# A nanobody against archaeal elongation factor 1-beta

An arginine near the C-terminus of archaeal elongation factor 1-beta meets the starting nanobody through its backbone, pairing with the main chain of CDR3. The surrounding site is a beta sheet that mixes aliphatic and charged side chains.

Target sequence: MGNVLVILRILPNSPDVDLDQLMERVKKTLPEKIVVREYKKEDMAFGLKSILVGLTMPDEEGYTETLEDKIRNVEGVEDITIENITRIL

Starting nanobody: DVQLVESGGGLVQAGGSLRVSCAASGRTLSDYVVGWFRQAPGKEREFVAAIIFSFGSTYYADSVKGRFTISRDSAKNTVYLQMNSLKPEDTAVYYCAAVDELKISSISGDDSYAYWGQGTQVTVSS

This is the structural model for those sequences.
Amino acid sequence: MGNVLVILRILPNSPDVDLDQLMERVKKTLPEKIVVREYKKEDMAFGLKSILVGLTMPDEEGYTETLEDKIRNVEGVEDITIENITRIL
Amino acid sequence: DVQLVESGGGLVQAGGSLRVSCAASGRTLSDYVVGWFRQAPGKEREFVAAIIFSFGSTYYADSVKGRFTISRDSAKNTVYLQMNSLKPEDTAVYYCAAVDELKISSISGDDSYAYWGQGTQVTVSS
């Protein structure tokens, strides 16, 4: 069993959402083995910003669904999209 | 398309240090994973280290962990590999490689990388 690097995008539900505070809520909801490594804020259309997140998690069944479910239910999150999953060593 | 040129190889005594560089042209590396691989004569090409350029996250093969450091310079569109405590076993041609961070399937898999340099020779004498 190895770890994977997941790159995902979080869409906030309003331009007024404080994205750093949103990421603190995201970190708190995630299981211990899902570790946020870095994130960056990116401009979207219509003045809205999104967050591109790089995280690592076990390459095990159920972690992707857990990741998606947990993040979607965070206050201020409209949606998420998994952009890429990469096997680490 | 991105083009990669390695430099900085040479002859060095065991225990010594050397820094190799990978300069990119054609496109900025900001959306790329950049890896270093090496190939000794008669051996398979093997993973050494990688960096996700935009995030700065780094990964190392066990054989070089603690001795080698991969880094980036965004202004120069360049990735470096600082090699310390060099051993004769580190003798190889060192290649840099790159691929879009959203298209890579394995950090250590050379078949996951789309663009390759021509390599730079590192020779460690005892």

All structures and outcomes here are computed, and none has been tested experimentally. Residues are numbered sequentially along each chain, without an antibody numbering scheme.

Initially, CDR3 follows target residues E83 to L89 and reaches target I7, while CDR2 covers target L5, I7, E38, L52, G54 and I88. Every swap is in the binder, and each variant is compared with the template, the best design so far.

## E101→L

In CDR3, E101 rests against target I7, and its backbone hydrogen-bonds to target N84. Leucine is favored by the calculation and enters the template. Both contacts persist, although binder F55 leaves target I7. A nonpolar side chain probably suits that isoleucine better than a carboxylate does.

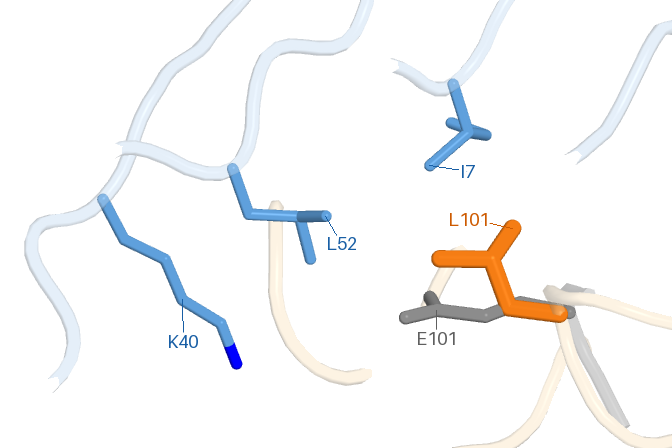
E101→L beside target I7, K40 and L52, with the old side chain gray, the new one orange and target residues blue. Each close-up shows one of several predicted models, with close polar atoms joined by dashes; the text goes by what most predictions agree on, which may be fewer bonds.

## I104→E/I107→Q

Both CDR3 isoleucines touch target T86, and I107 also reaches target I88. Their backbones bond to the target strand, I104 at N84 and T86, I107 at R87. The variant scores far below the template and is dropped. It has no reliable pose, so new contacts cannot be read; losing nonpolar cover along the strand is a plausible cause.

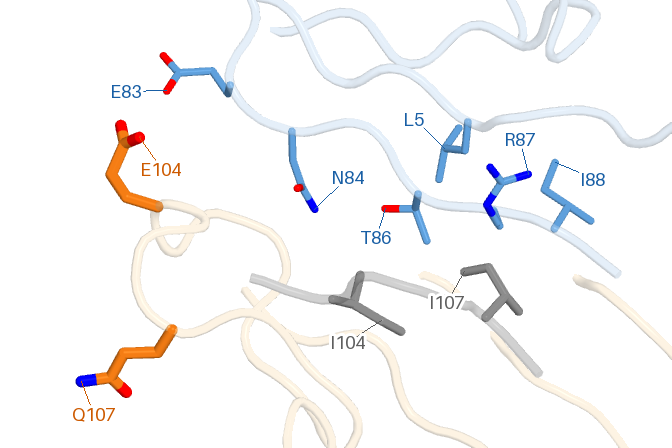
I104→E/I107→Q overlaid on the template's pose, with target L5, N84, T86, R87 and I88.

## S108→W

S108 in CDR3 lies against the target's last residue, L89. Tryptophan is predicted to be neutral, so serine stays. The indole spreads across target R87, I88 and L89, while binder F55 loses target K40. Extra contact at this end apparently brings no net benefit.

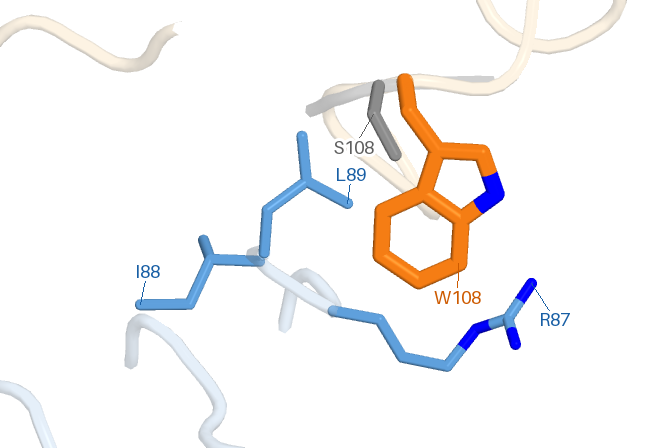
S108→W with target R87, I88 and L89.

## F55→L/S105→T

F55 in CDR2 covers target E38, Y39, K40, L52, V53 and G54, while S105 in CDR3 pairs backbones with target R87. The result is a predicted gain, and both swaps carry forward.

L55 keeps only target E38, Y39 and L52, and binder L102 leaves target I7. However, T105 retains the pairing, the backbones of binder T105 and S106 now bond to target T86, and binder S108 pairs with target I88. A better-seated CDR3 may explain the gain, though neither swap is isolated.

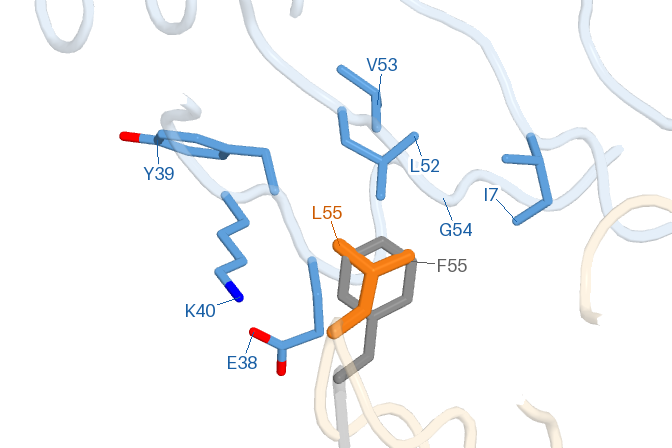
F55→L among target E38, Y39, K40, L52, V53 and G54.

## L55→G/L102→K

L55 touches target E38, Y39 and L52, and L102 in CDR3 touches target E83. The calculation strongly disfavors this pair, leaving the template unchanged. G55 only grazes target E38. K102 meets target L52 and forms a salt bridge with target E83, but approaches the positive target R9. Binder S57 gains a hydrogen bond to target E38, while T105 and S106 lose theirs to target T86. Lost packing, lost bonds and repulsion could all contribute.

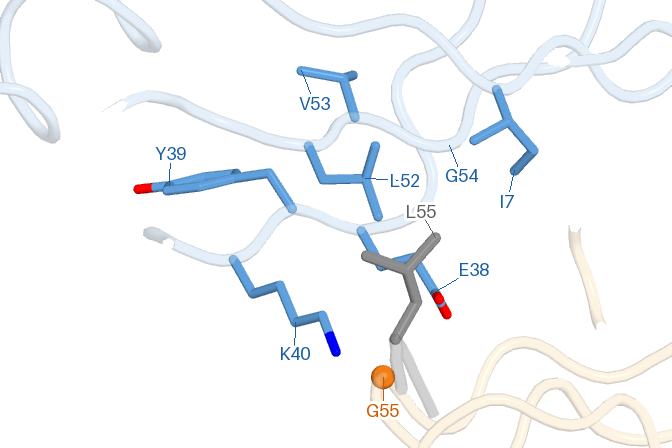
L55→G with target E38, Y39, K40 and L52.

## L101→H

L101 contacts target I7 and bonds through its backbone to target N84. Histidine scores below the template and is not kept. Both interactions remain, so the contacts do not explain the loss; imidazole may simply be too polar beside that isoleucine.

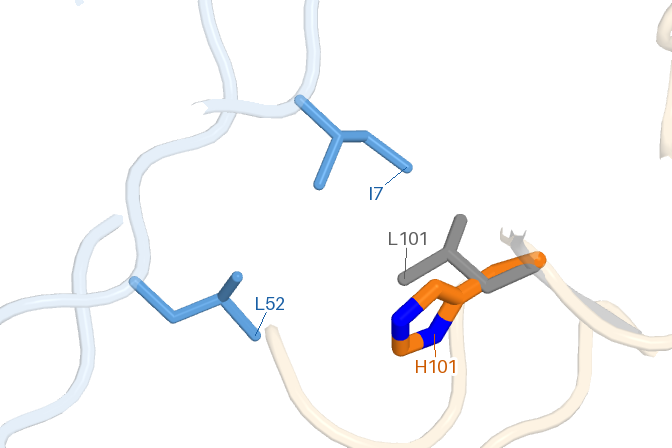
L101→H beside target I7 and L52.

## L55→Y/S108→Y

L55 sits on target E38, Y39 and L52, while S108 touches target L89 and bonds to the target I88 backbone through both main chain and hydroxyl. A large predicted loss follows, and neither swap is retained. Y55 touches only target E38 and G54. Y108 covers target R87 to L89 without the serine's hydrogen bonds. Since tryptophan at 108 is neutral in an earlier template, position 55 is the likelier cause, though unproven.

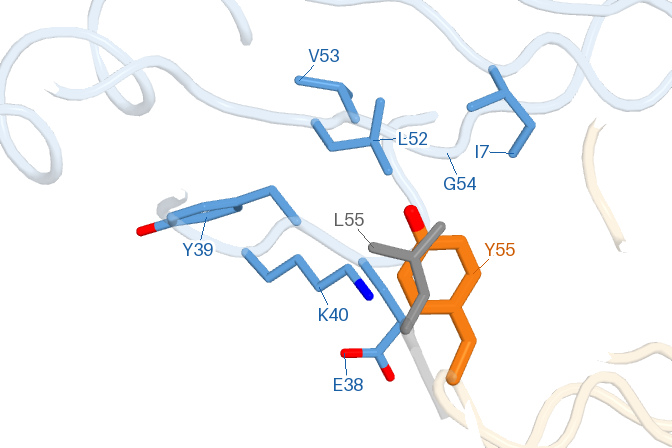
L55→Y with target E38, Y39, L52 and G54.

## S54→T/L101→E

S54 in CDR2 lightly brushes target K40 and L52, and L101 lies on target I7. Together the swaps are predicted to be strongly deleterious and are discarded. T54 remains as peripheral as serine, whereas E101 keeps its backbone bond but loses target I7. Given the earlier preference for leucine over glutamate, position 101 probably drives much of the loss.

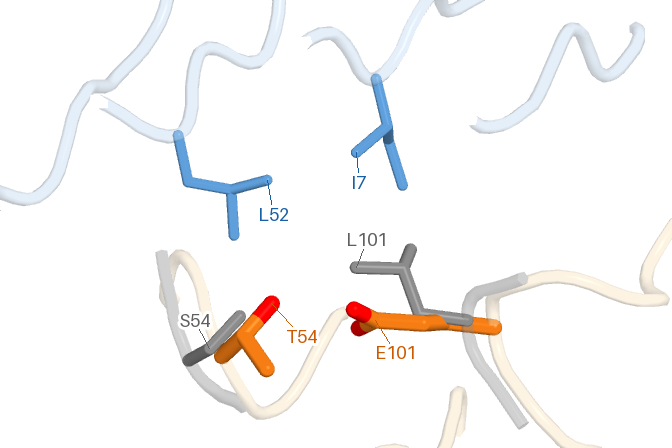
S54→T/L101→E near target I7 and L52.

## L55→F/I107→R

L55 contacts target E38, Y39 and L52, and I107 lies against target T86 and I88. This variant falls far below the template in the calculation and is set aside. Its placement on the target is uncertain. Phenylalanine at 55 is compatible with earlier poses, which suggests that a charge at 107 is the greater disturbance.

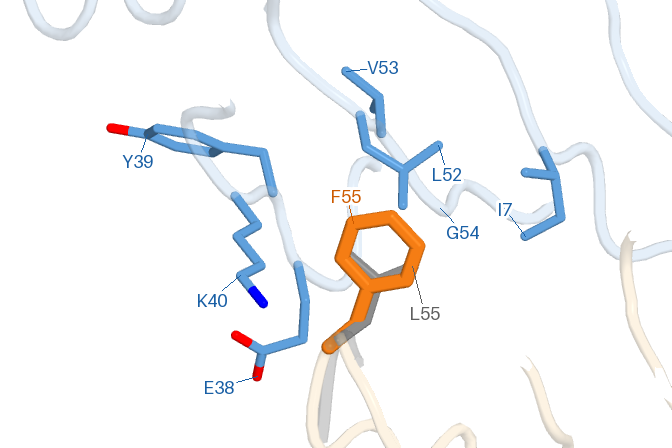
L55→F overlaid on the template's pose, with target E38, Y39, K40 and L52.

## S54→I/I107→L

S54 scarcely reaches target K40 and L52, while I107 touches target T86 and I88 and pairs with target R87. The variant scores above the template and replaces it. I54 now rests firmly on target K40 and L52. L107 preserves the old contacts and adds target L5, and binder S57 meets target E38. Fuller aliphatic packing is the likely benefit, from either swap or both.

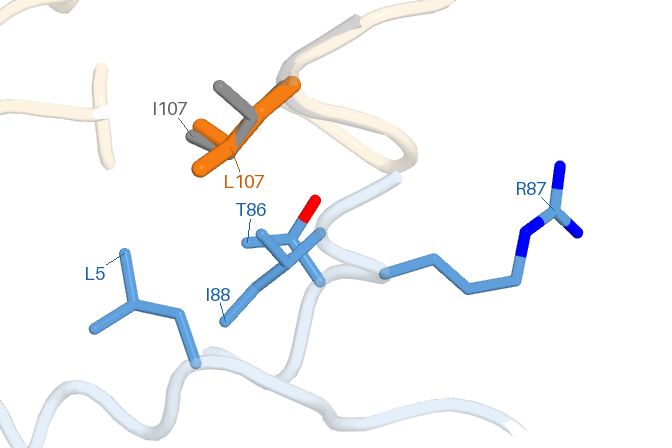
I107→L with target L5, T86, R87 and I88.

## S57→T

S57 in CDR2 leans on target E38. Threonine is disfavored by the calculation, so serine remains. T57 only skims target R37 and E38, and binder T58 and Y59 lose their contacts with target R37. The added methyl group may nudge this stretch away from the sheet.

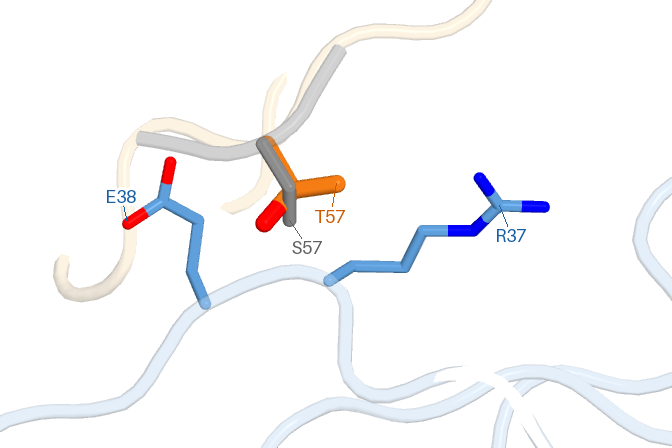
S57→T beside target R37 and E38.

## L101→N/T105→R

L101 covers target I7, and the T105 backbone bonds to target T86 and R87. The predicted loss is large, and the template stands. N101 gives up target I7. R105 keeps the pairing with target R87 and bonds to target N84, but neither it nor binder S106 bonds to target T86. The new polar contact probably cannot repay the lost packing and backbone bonds.

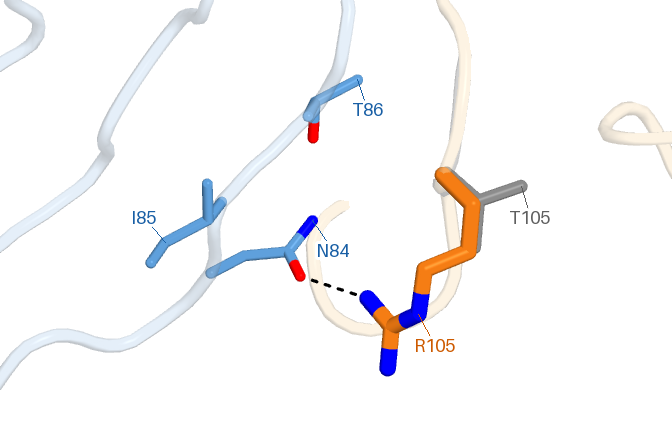
T105→R with target N84, I85 and T86.

## L101→Y/L102→K

These neighboring leucines touch target I7 and E83, respectively. The pair is predicted to be beneficial and joins the template. Y101 keeps target I7 and the backbone bond to target N84, adding a hydrogen bond to target E83. K102 barely reaches target E83 and N84, with no salt bridge this time, and binder L107 loses target L5. Tyrosine plausibly helps by combining a nonpolar ring with a polar tip, but it is not tested alone.

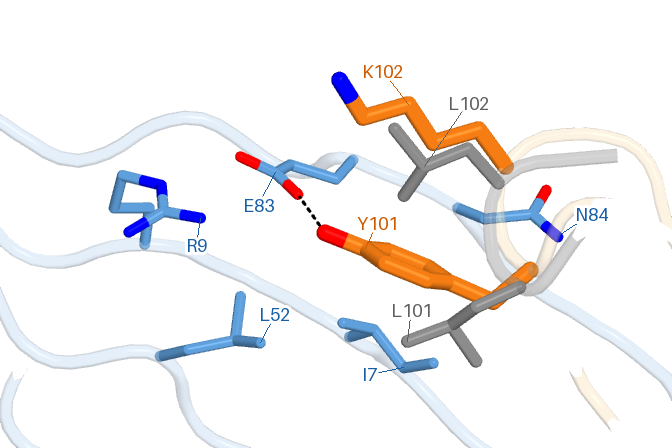
L101→Y/L102→K with target I7, R9, L52, E83 and N84.

## K103→L/L107→Q

K103 in CDR3 makes glancing contact with target N84, while L107 sits on target T86 and I88. Strongly disfavored by the calculation, the variant is dropped. No dependable pose emerges, as with the earlier variant carrying Q107, which points toward a polar side chain there as the problem.

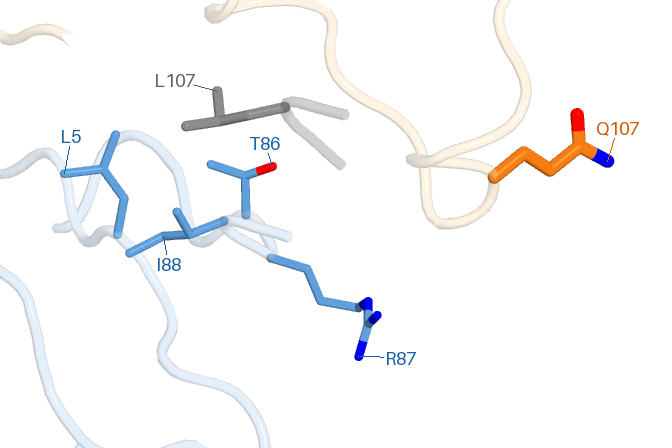
L107→Q overlaid on the template's pose, with target L5, T86, R87 and I88.

## I104→R/L107→Y

I104 touches target T86 and bonds to target N84 and T86; L107 touches target T86 and I88 and pairs with target R87. The variant scores far below the template and is not adopted. Both new side chains still pack, Y107 even reaching target L5, but binder positions 104 to 107 each lose backbone bonding. The larger residues probably push CDR3 out of alignment with the strand.

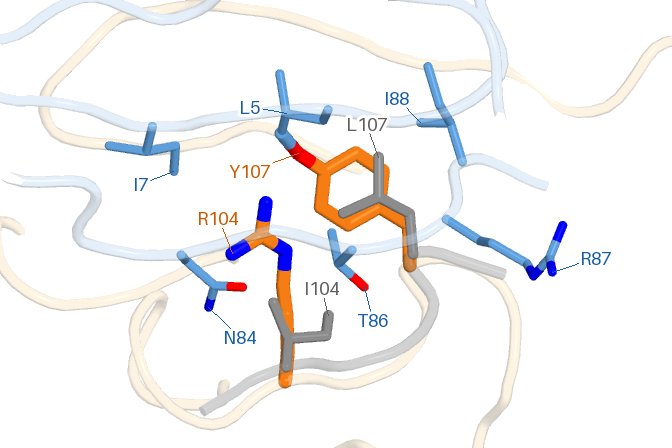
I104→R/L107→Y with target L5, I7, N84, T86, R87 and I88.

## I104→Y

I104 lies on target T86, with backbone bonds to target N84 and T86. Tyrosine brings a predicted loss, and isoleucine stays. Y104 adds packing on target I7 and a side-chain bond to target T86, but the backbones of binder 104 and 105 release that threonine. Binder Y101 also switches its hydrogen bond from target E83 to R9. The ring seems to gain contacts at the expense of loop geometry.

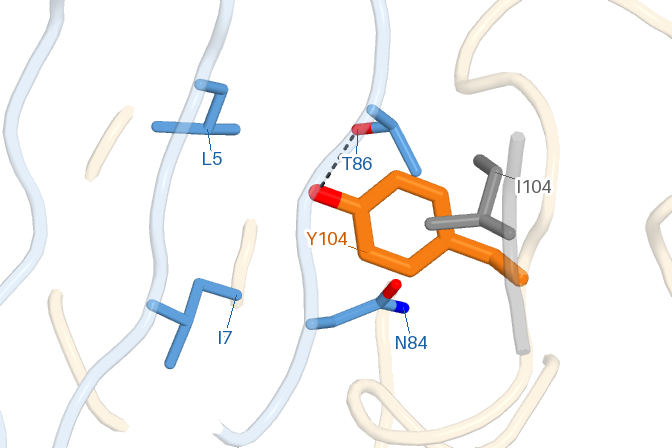
I104→Y with target L5, I7, N84 and T86.

## T105→Y/L107→A

T105 bonds through its backbone to target T86 and R87, and L107 covers target T86 and I88. These swaps are predicted to be strongly deleterious and are not kept. The backbone bonds at both positions survive, but A107 no longer reaches target T86, and binder S57 leaves target E38. Alanine is probably too small, although a cost from Y105 cannot be excluded.

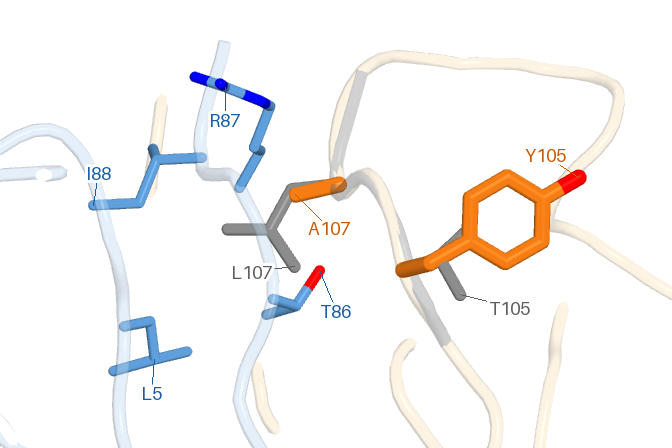
T105→Y/L107→A with target L5, T86, R87 and I88.

## S54→I/F55→L/E101→Y/L102→K/S105→T/I107→L

The best design overall is the template produced by L101→Y/L102→K, carrying all the retained swaps. It scores far above the starting nanobody, and its interface is predicted with confidence.

Final nanobody: DVQLVESGGGLVQAGGSLRVSCAASGRTLSDYVVGWFRQAPGKEREFVAAIIFILGSTYYADSVKGRFTISRDSAKNTVYLQMNSLKPEDTAVYYCAAVDYKKITSLSGDDSYAYWGQGTQVTVSS

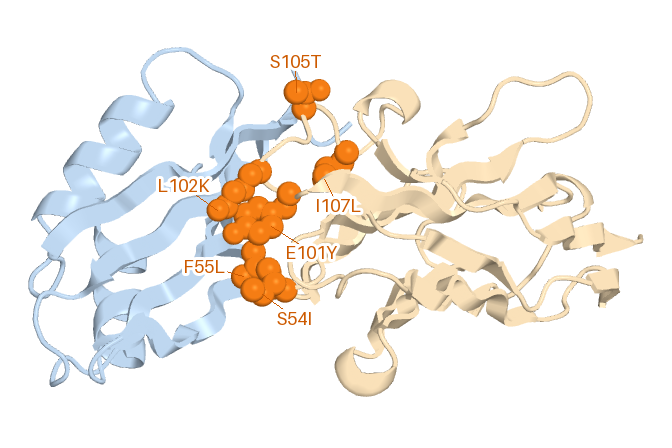
The final complex, with the target pale blue, the binder pale orange and side chains that differ from the start as orange spheres.

The predictions favor a binder whose CDR3 backbone, at 101 and 104 to 107, hydrogen-bonds along target N84, T86 and R87. The preferred side chains there are isoleucine at 104 and leucine or isoleucine at 107, covering target T86 and I88, with a compact threonine at 105. Position 101 does best with nonpolar surface against target I7, from leucine or from a tyrosine that also reaches target E83.

In CDR2, the favored designs place I54 and L55 around target L52 and keep a small serine at 57 beside target E38. The evidence for 54, 55, 105 and 107 comes only from paired swaps. Binder F47, I52 and Y59, never varied, complete the packing on target L5, I88 and L89.

The calculations argue against glutamate, asparagine or histidine at 101, charged or aromatic residues at 104, and polar, aromatic or very small ones at 107. Glycine and tyrosine at 55 are also suspect. Above all, they discourage extra side-chain contact that costs CDR3 its backbone bonds to the target strand.